The starting design is a 70-residue minibinder against a 2'-5' RNA ligase family protein from Cyanobacteriota.

Target sequence: MRLLAAEDLHATVAFLGACGEARALAAWRALAEQRHPPIEATAAGWRAMGSPERPSAYALVPGMGRGTLERLIGRWREPALEAAGLPRDRRPPLAHITLTRPPRRRAAALKPAMDRWLRTAPVPDHPVRFEELALYTWAEERSRRLFRIVERRPFSAVGSA

Starting binder: QYRYFTEEELENFDFENLPDPASLSKGEYNRLLALMAASMMYEQEDEEVSEDEDEFLLAIFEEEDFYYDQ

A model of the two together, with the target as the first chain:
């Protein structure tokens, strides 16, 4: 039986886009002094992210832990974007646990089938414990894993949040 | 992390013929979710991209594997 790697499931803090590795690392370093205890969350639903006609991702919507996740996003997103020299993201934080991203060329074509599936798809009920921050990009050899972690560091174990 | 799907499974996954989730055992459902996710990402690997199209994000994650199987 095949399993998704834990590193392939993540809750997005800041989407940096195609900014180049140097700017992405600047965003990473901007968060170096941030502290947060681990976050426990549950899934409460499915959501297609991005454009209604061309979703950019399919994700789980958090139930328990949603407020904590959104507060973290609200604190960390703008400093990261600023350090990368990227435009501010003025949208309210929206917590989501990304499962996968459709190919750009097929996003519109896949949407009807995914909408039908997601109307009845059970939501995984296993809690997720977020324990690390990472900088992600695309994996070079995706037959083995979906994403590549460029940098990572654990959350503080101190509980000083 | 090691993915257990063959390239044939990933290339041939048919999003237009998804099974009813209610007809699946828990293990079958978890495997289907993993295969759907992997198939989308594998297909993106085949897209023609430049270095400028590599996307980055900052995210938080769980150290333990996400468990889809009983």
């Amino acid at each position: 039986m095949r399993l998704l790697a834990a590193e392939d499931l993540h809750a997005t803090v800041a989407f940096l886009g195609a900014c180049g590795e140097a700017r992405a690392l600047a965003a990473w370093r901007a968060l170096a002094e941030q502290r947060h205890p681990p976050i426990e969350a549950t899934a409460a639903g499915w959501r297609a992210m991005g454009s209604p006609e061309r979703p950019s991702a399919y994700a789980l919507v958090p139930g328990m832990g949603r407020g904590t996740l959104e507060r973290l996003i609200g604190r960390w997103r703008e400093p990261a974007l600023e350090a990368a020299g990227l435009p501010r993201d003025r949208r309210p934080p929206l917590a989501h646990i990304t499962l996968t991203r459709p190919p750009r060329r097929r996003a519109a074509a896949l949407k009807p089938a995914m909408d039908r599936w997601l109307r009845t798809a059970p939501v995984p009920d296993h809690p997720v414990r977020f324990e690390e921050l990472a900088l992600y990009t695309w994996a070079e050899e995706r037959s083995r894993r979906l994403f590549r972690i460029v940098e990572r560091r654990p959350f503080s174990a101190v509980g000083s949040a | 992390q090691y993915r257990y799907f063959t390239e044939e499974e990933l290339e041939n996954f048919d999003f237009e013929n998804l099974p009813d989730p209610a007809s699946l055992s828990k293990g079958e459902y978890n495997r289907l979710l993993a295969l759907m996710a992997a198939s989308m990402m594998y297909e993106q690997e085949d897209e023609e991209v430049s270095e400028d199209e590599d996307e980055f994000l900052l995210a938080i994650f769980e150290e333990e594997d996400f468990y889809y199987d009983q």

The binder sits on the target in two main ways. Its second helix lies across a surface that includes target Leu99 to Pro103, Met114 and Trp117. Its strand, Glu55 to Phe61, runs between two target strands and makes backbone hydrogen bonds to both. All structures here are modeled, and every binding outcome is a prediction drawn from them, not a measurement. Each mutant is compared with the parent, the best design so far.

The first mutant has alanine in place of Leu58 and isoleucine in place of Asp69. Predicted binding is greatly reduced. In the parent, strand residue Leu58 nestles among target Ala14, Leu16, Ala27, Trp28 and Leu135, while Asp69, in the tail, touches target Met1. Alanine probably underfills that hydrophobic pocket, but the mutant has no reliable pose to show it.

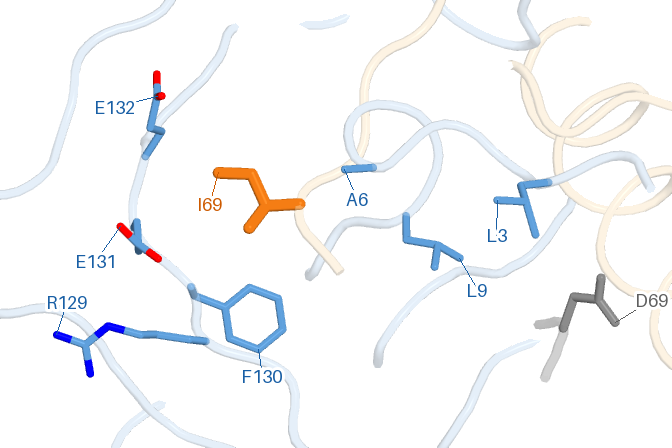
Isoleucine in place of Asp69, overlaid on the parent's pose, with the old side chain gray, the new one orange and target residues including Leu3, Ala6 and Arg129 blue. Dashes in these pictures mark polar contacts in a single prediction; the text counts only contacts that most of the models share.

With serine in place of Asp69 alone, predicted binding is essentially unchanged. The contact with target Met1 disappears, so it seems to contribute little. The parent stays.

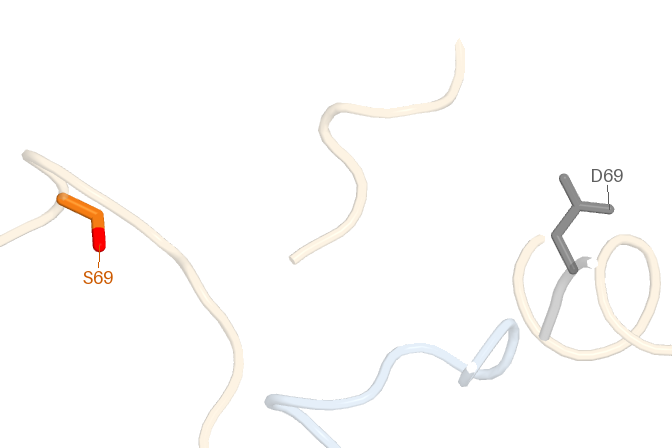
Serine in place of Asp69, with no target residue near enough to draw.

Tyrosine in place of Leu58, with glutamine in place of Phe61, is predicted to weaken binding. The parent's Phe61 ends the strand, resting against target His10, Ala134, Ile149 and Arg152. The mutant cannot be placed with confidence. Tyrosine may crowd the leucine's pocket, and glutamine gives up an aromatic surface; either could be responsible.

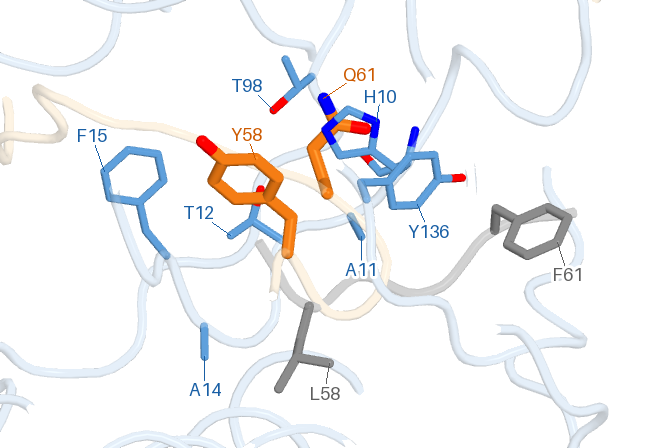
Tyrosine in place of Leu58 and glutamine in place of Phe61, overlaid on the parent's pose near target His10, Phe15 and Tyr136.

Next come glutamine in place of Thr6 and glutamate in place of Tyr29, and predicted binding is reduced. Loop residue Thr6 has no lasting contact, whereas helical Tyr29 lies against target Trp117, Ala121 and Pro122 and hydrogen-bonds to the Pro122 backbone. A carboxylate plausibly suits this nonpolar patch poorly, although the mutant's pose is uncertain.

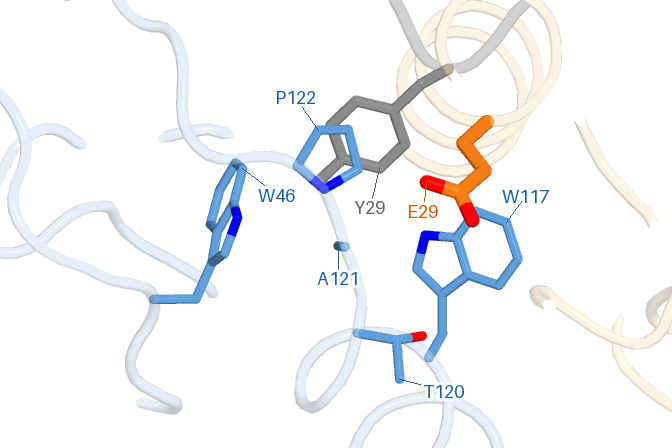
Glutamate in place of Tyr29, near target Trp46, Trp117 and Pro122.

Aspartate in place of Phe5 and arginine in place of Leu58 are predicted to weaken binding sharply. Phe5, in a loop, makes no steady contact with the target. No dependable pose emerges, but putting a long, charged side chain into the pocket by target Trp28 would be costly, since charges resist leaving water.

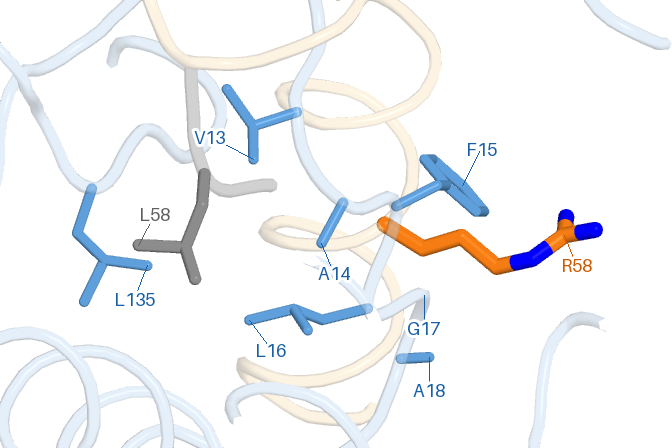
Arginine in place of Leu58, overlaid on the parent's pose near target Ala14, Leu16 and Leu135.

For leucine in place of Glu43 with asparagine in place of Leu58, predicted binding is much reduced. The helix gives up the glutamate that forms a salt bridge with target Arg106, and the strand offers a polar amide to a hydrophobic pocket. Asparagine is close to leucine in size, so polarity may be the trouble, though the new contacts cannot be trusted.

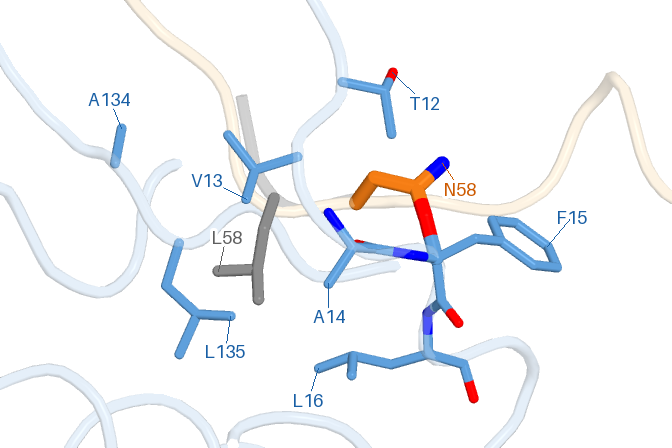
Asparagine in place of Leu58, near target Ala14, Leu16 and Leu135.

Leucine in place of Glu43, now with alanine in place of Glu45, is predicted to strengthen binding. Leu43 loses the salt bridge and only brushes target Pro103 and Arg106; Ala45, like the glutamate before it, grazes target Arg142 and Ser143. Elsewhere on the helix, binder Leu33 gains target Leu99 and Pro124, and binder Met41 gains target Thr100. Removing charges from a very acidic stretch may help the helix settle, though neither edit can be credited alone. The result also points to Asn58 as the previous mutant's likely problem. Both edits pass into the new parent.

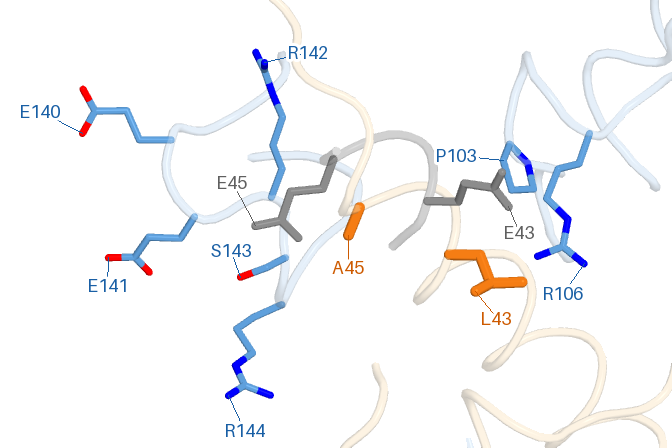
Leucine in place of Glu43 and alanine in place of Glu45, near target Pro103, Arg106 and Arg142.

With methionine in place of Tyr29 and lysine in place of Ile60, predicted binding is greatly reduced. Strand residue Ile60 normally sits among target Ala11, Phe130, Leu133 and Phe155, an unwelcoming setting for a charge. Methionine also lacks the hydroxyl that tyrosine offers target Pro122. Both explanations are inferences, as the mutant finds no convincing pose.

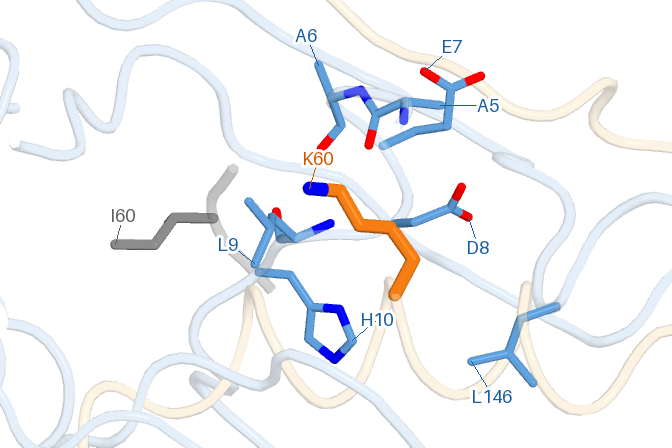
Lysine in place of Ile60, overlaid on the parent's pose near target Asp8, Leu9 and His10.

Tyrosine in place of Leu57 leaves predicted binding about the same. This strand position keeps its contacts with target Phe15, Tyr136 and Phe147 and adds a hydrogen bond to target His10. There is evidently room for a ring, but the new bond may only repay the cost of taking the hydroxyl out of water. The edit is not kept.

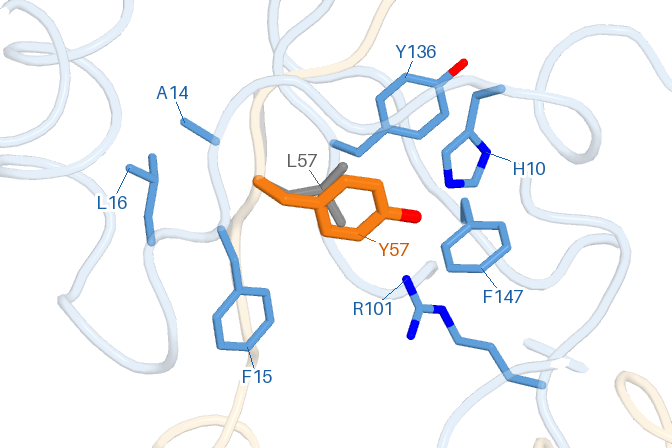
Tyrosine in place of Leu57, among target His10, Phe15, Tyr136 and Phe147.

Valine in place of Gln44 and glycine in place of Ala45 are predicted to weaken binding. Val44 retains target Pro103 and Leu146 and adds Pro102 and Trp138, while Gly45 still skims target Arg142. These contacts do not explain the loss. Both new residues are poorer helix formers, so the end of the helix may be less stable.

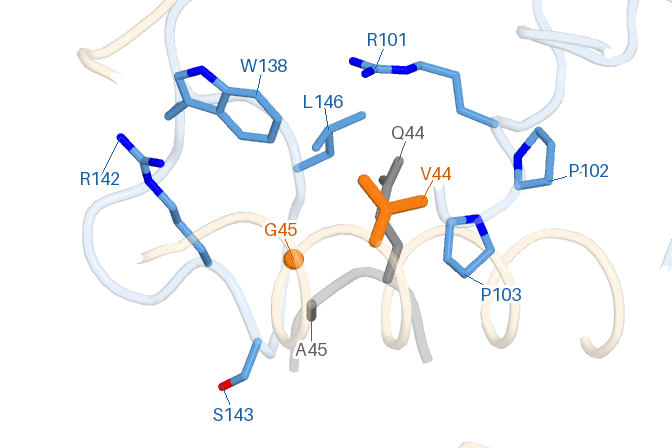
Valine in place of Gln44 and glycine in place of Ala45, near target Pro103, Trp138 and Arg142.

Serine in place of Glu55, paired with tyrosine in place of Glu62, gives much reduced predicted binding. In the parent, Glu55 begins the strand against target Phe15 and Gly17, and Glu62 lies just past its end against target Val128 and Arg129. Changing both ends may unsettle the strand, but without a reliable pose the cause stays open.

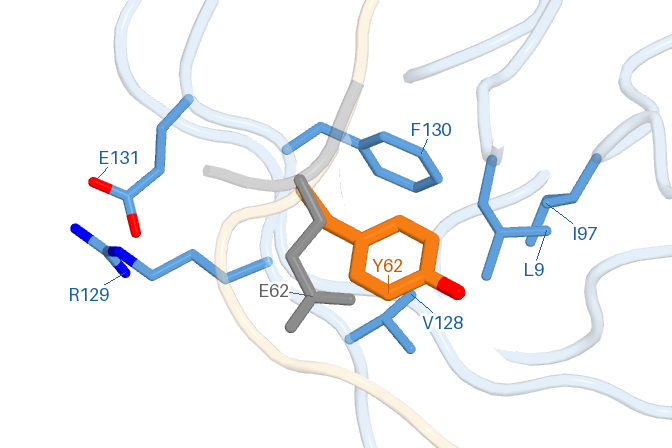
Tyrosine in place of Glu62, near target Val128, Arg129 and Phe130.

With lysine in place of Asp46, at the helix's end, predicted binding is improved. The aspartate has no steady contact, and the lysine scarcely reaches target Arg142, so the benefit is probably indirect. Binder Gln44 gains target Pro102, binder Glu48 gains target Arg142, and binder Glu55 regains target Trp138. Lysine favors a helix more than aspartate does and may ease repulsion among its acidic neighbors. This mutant becomes the parent.

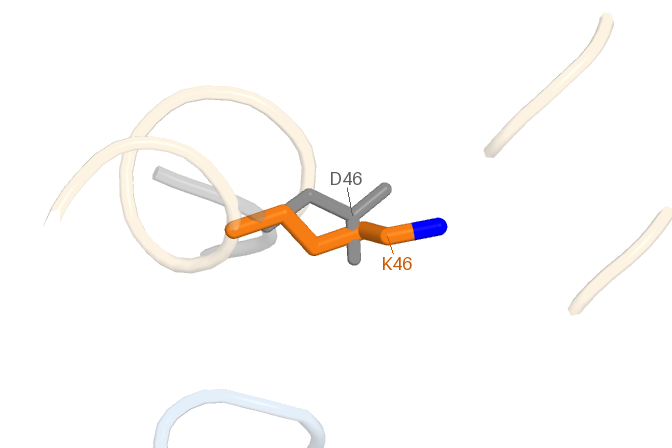
Lysine in place of Asp46, with no target residue close enough to appear.

Phenylalanine in place of Tyr29 and lysine in place of Ala37 are predicted to weaken binding greatly. Phe29 still lies on target Trp117 and Pro122 but loses the hydrogen bond. Ala37 fits against target Leu4, Leu99 and Thr100, with a backbone hydrogen bond to Thr100. Lys37 loses that bond, reaching instead to target Asp8 and the Leu99 backbone, and binder Met41 loses target Thr100 and Arg101. The long side chain may displace the helix, though the two edits cannot be separated.

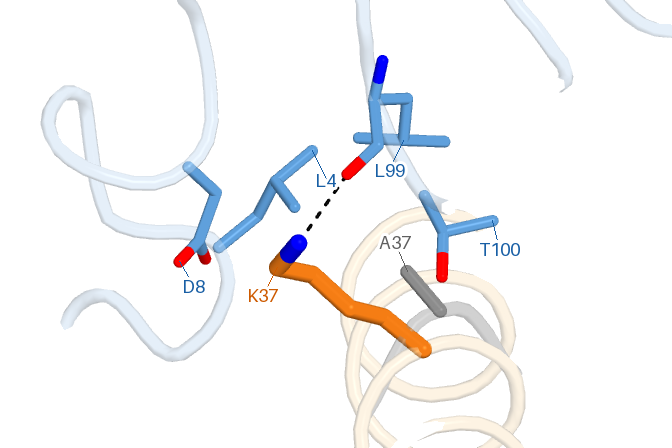
Lysine in place of Ala37, among target Leu4, Asp8, Leu99 and Thr100.

For leucine in place of Tyr4 and valine in place of Leu18, both in loops, predicted binding is reduced. Leu4 meets target Leu3 more fully than tyrosine does, and Val18 keeps the contact with target Trp117. Other contacts shift in both directions, offering no clear explanation.

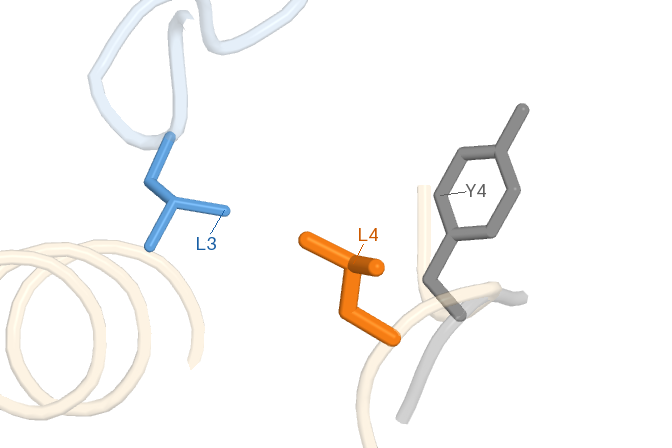
Leucine in place of Tyr4, beside target Leu3.

Isoleucine in place of Tyr29, on its own, is predicted to weaken binding. Ile29 touches target Pro122 but loses both the hydrogen bond to its backbone and the packing against target Trp117. Tyrosine's combination of a long ring and a hydroxyl therefore seems to matter, consistent with every other mutant that replaces it.

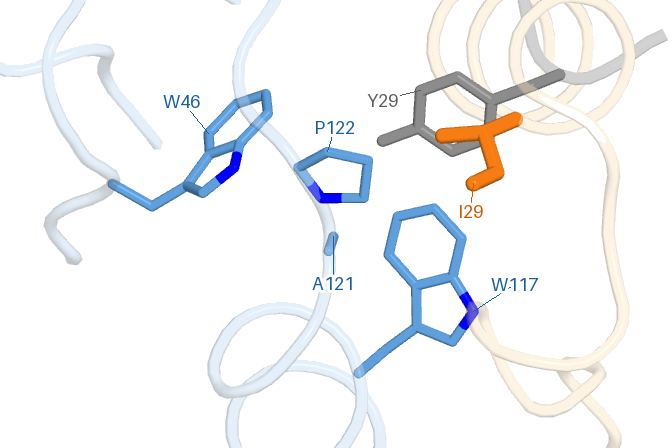
Isoleucine in place of Tyr29, near target Trp117, Ala121 and Pro122.

Alanine in place of Gln44 and serine in place of Asp69 leave predicted binding essentially unchanged. Ala44 loses a hydrogen bond to the backbone of target Pro102, but keeps Pro103 and adds Trp138. In the tail, Ser69 bonds to the backbone of target Met1, where this parent's aspartate has no steady contact. These changes may be small or may cancel, and neither edit is kept.

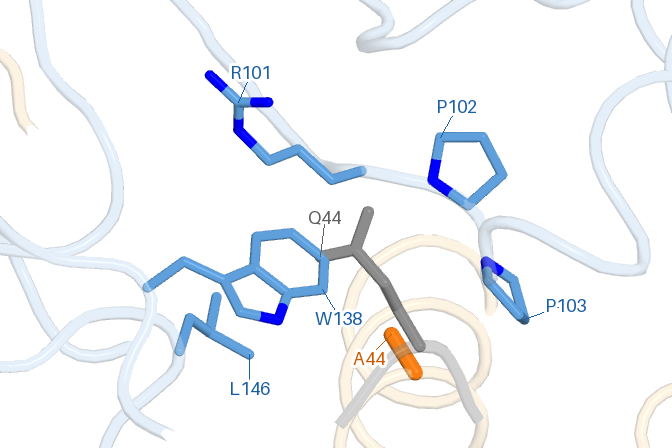
Alanine in place of Gln44, near target Pro102, Pro103 and Trp138.

With isoleucine in place of Asp54 and serine in place of Asp69, predicted binding is improved. Position 54, in the loop just before the strand, trades a salt bridge with target Arg142 for light contact with target Gly17 to Cys19, Thr137 and Trp138. Ser69 hardly touches target Met1. Nearby, binder Glu48 gains a backbone hydrogen bond to target Arg104, suggesting that the loop rearranges. Since Ser69 made no difference earlier, Ile54 is the likelier cause, although it is never tried alone. Both edits carry forward.

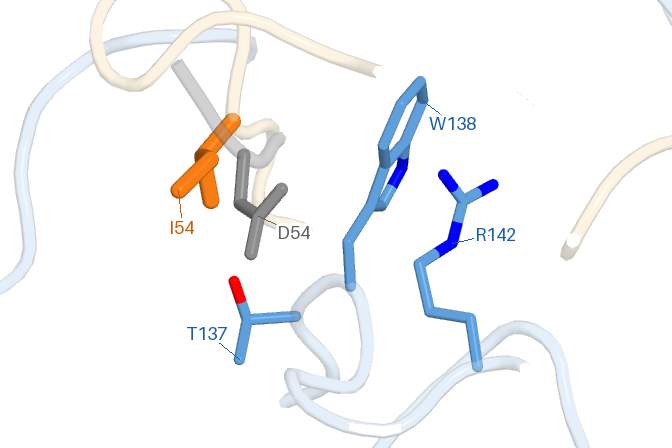
Isoleucine in place of Asp54, near target Thr137, Trp138 and Arg142.

Aspartate in place of Ala59 and glutamate in place of Asp65 are predicted to weaken binding severely. Like alanine, Asp59 touches target His10 and pairs with the Ala134 backbone, and it adds hydrogen bonds to target His10, Thr12 and Tyr136. These may not repay the cost of burying a charge mid-strand. In the tail, Glu65 approaches the like charge of target Glu7, where Asp65 has no steady contact, so either edit could hurt.

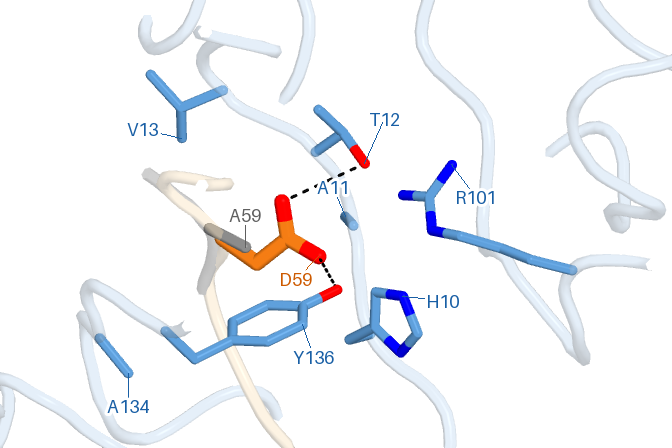
Aspartate in place of Ala59, among target His10, Thr12 and Tyr136.

For methionine in place of Leu43 and histidine in place of Asp52, predicted binding is greatly reduced. Helix position 43 still rests on target Pro103, and loop position 52 still grazes target Ala18. Binder Ala34 loses target Leu4, but the contacts do not account for so large a change.

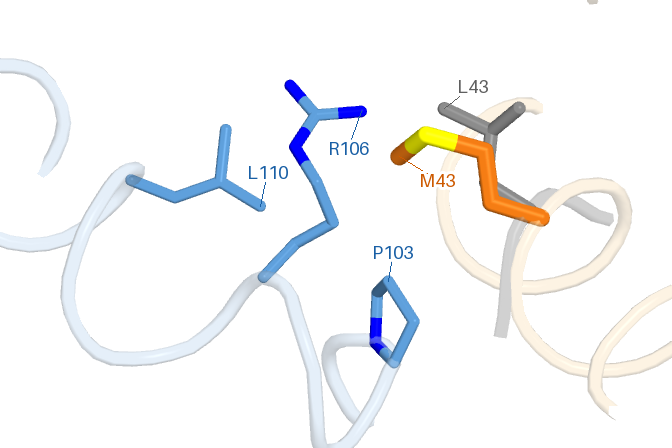
Methionine in place of Leu43, near target Pro103, Arg106 and Leu110.

The best design overall carries Leu43, Ala45, Lys46, Ile54 and Ser69. Its predicted binding is greatly improved over the start, and its interface is modeled with confidence.

Final binder: QYRYFTEEELENFDFENLPDPASLSKGEYNRLLALMAASMMYLQAKEEVSEDEIEFLLAIFEEEDFYYSQ

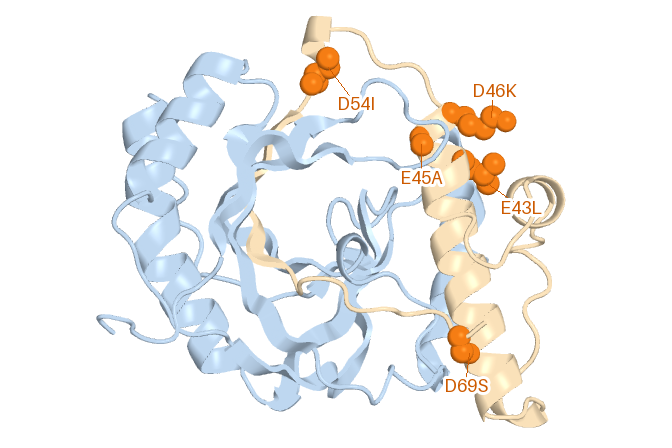
The whole final complex, with the target pale blue, the binder pale orange and the side chains that differ from the start as orange spheres.

For this target, the predictions favor a binder strand that pairs with the target backbone on both sides and fills the neighboring pockets with hydrophobic side chains. Keep binder Leu58, Ile60 and Phe61, with a small, uncharged residue at 59; position 57 accepts leucine or tyrosine. Avoid charge at 58 to 60, bearing in mind that this evidence comes from paired edits. On the helix, the clearest preference is for Tyr29, whose ring meets target Trp117 and whose hydroxyl reaches the Pro122 backbone. A small residue at binder position 37 and good helix formers at 44 and 45 also appear to be favored.

Around this core, the predictions favor fewer acidic side chains at the end of the helix and just before the strand. Every retained edit replaces an aspartate or glutamate, sometimes at the cost of a salt bridge. The preference depends on position, however, since mutants that replace binder Asp52, or Glu55 and Glu62, are predicted to bind far more weakly. Extra hydrogen bonds alone are a poor guide: the favored designs keep the nonpolar pockets filled and keep charge out of them.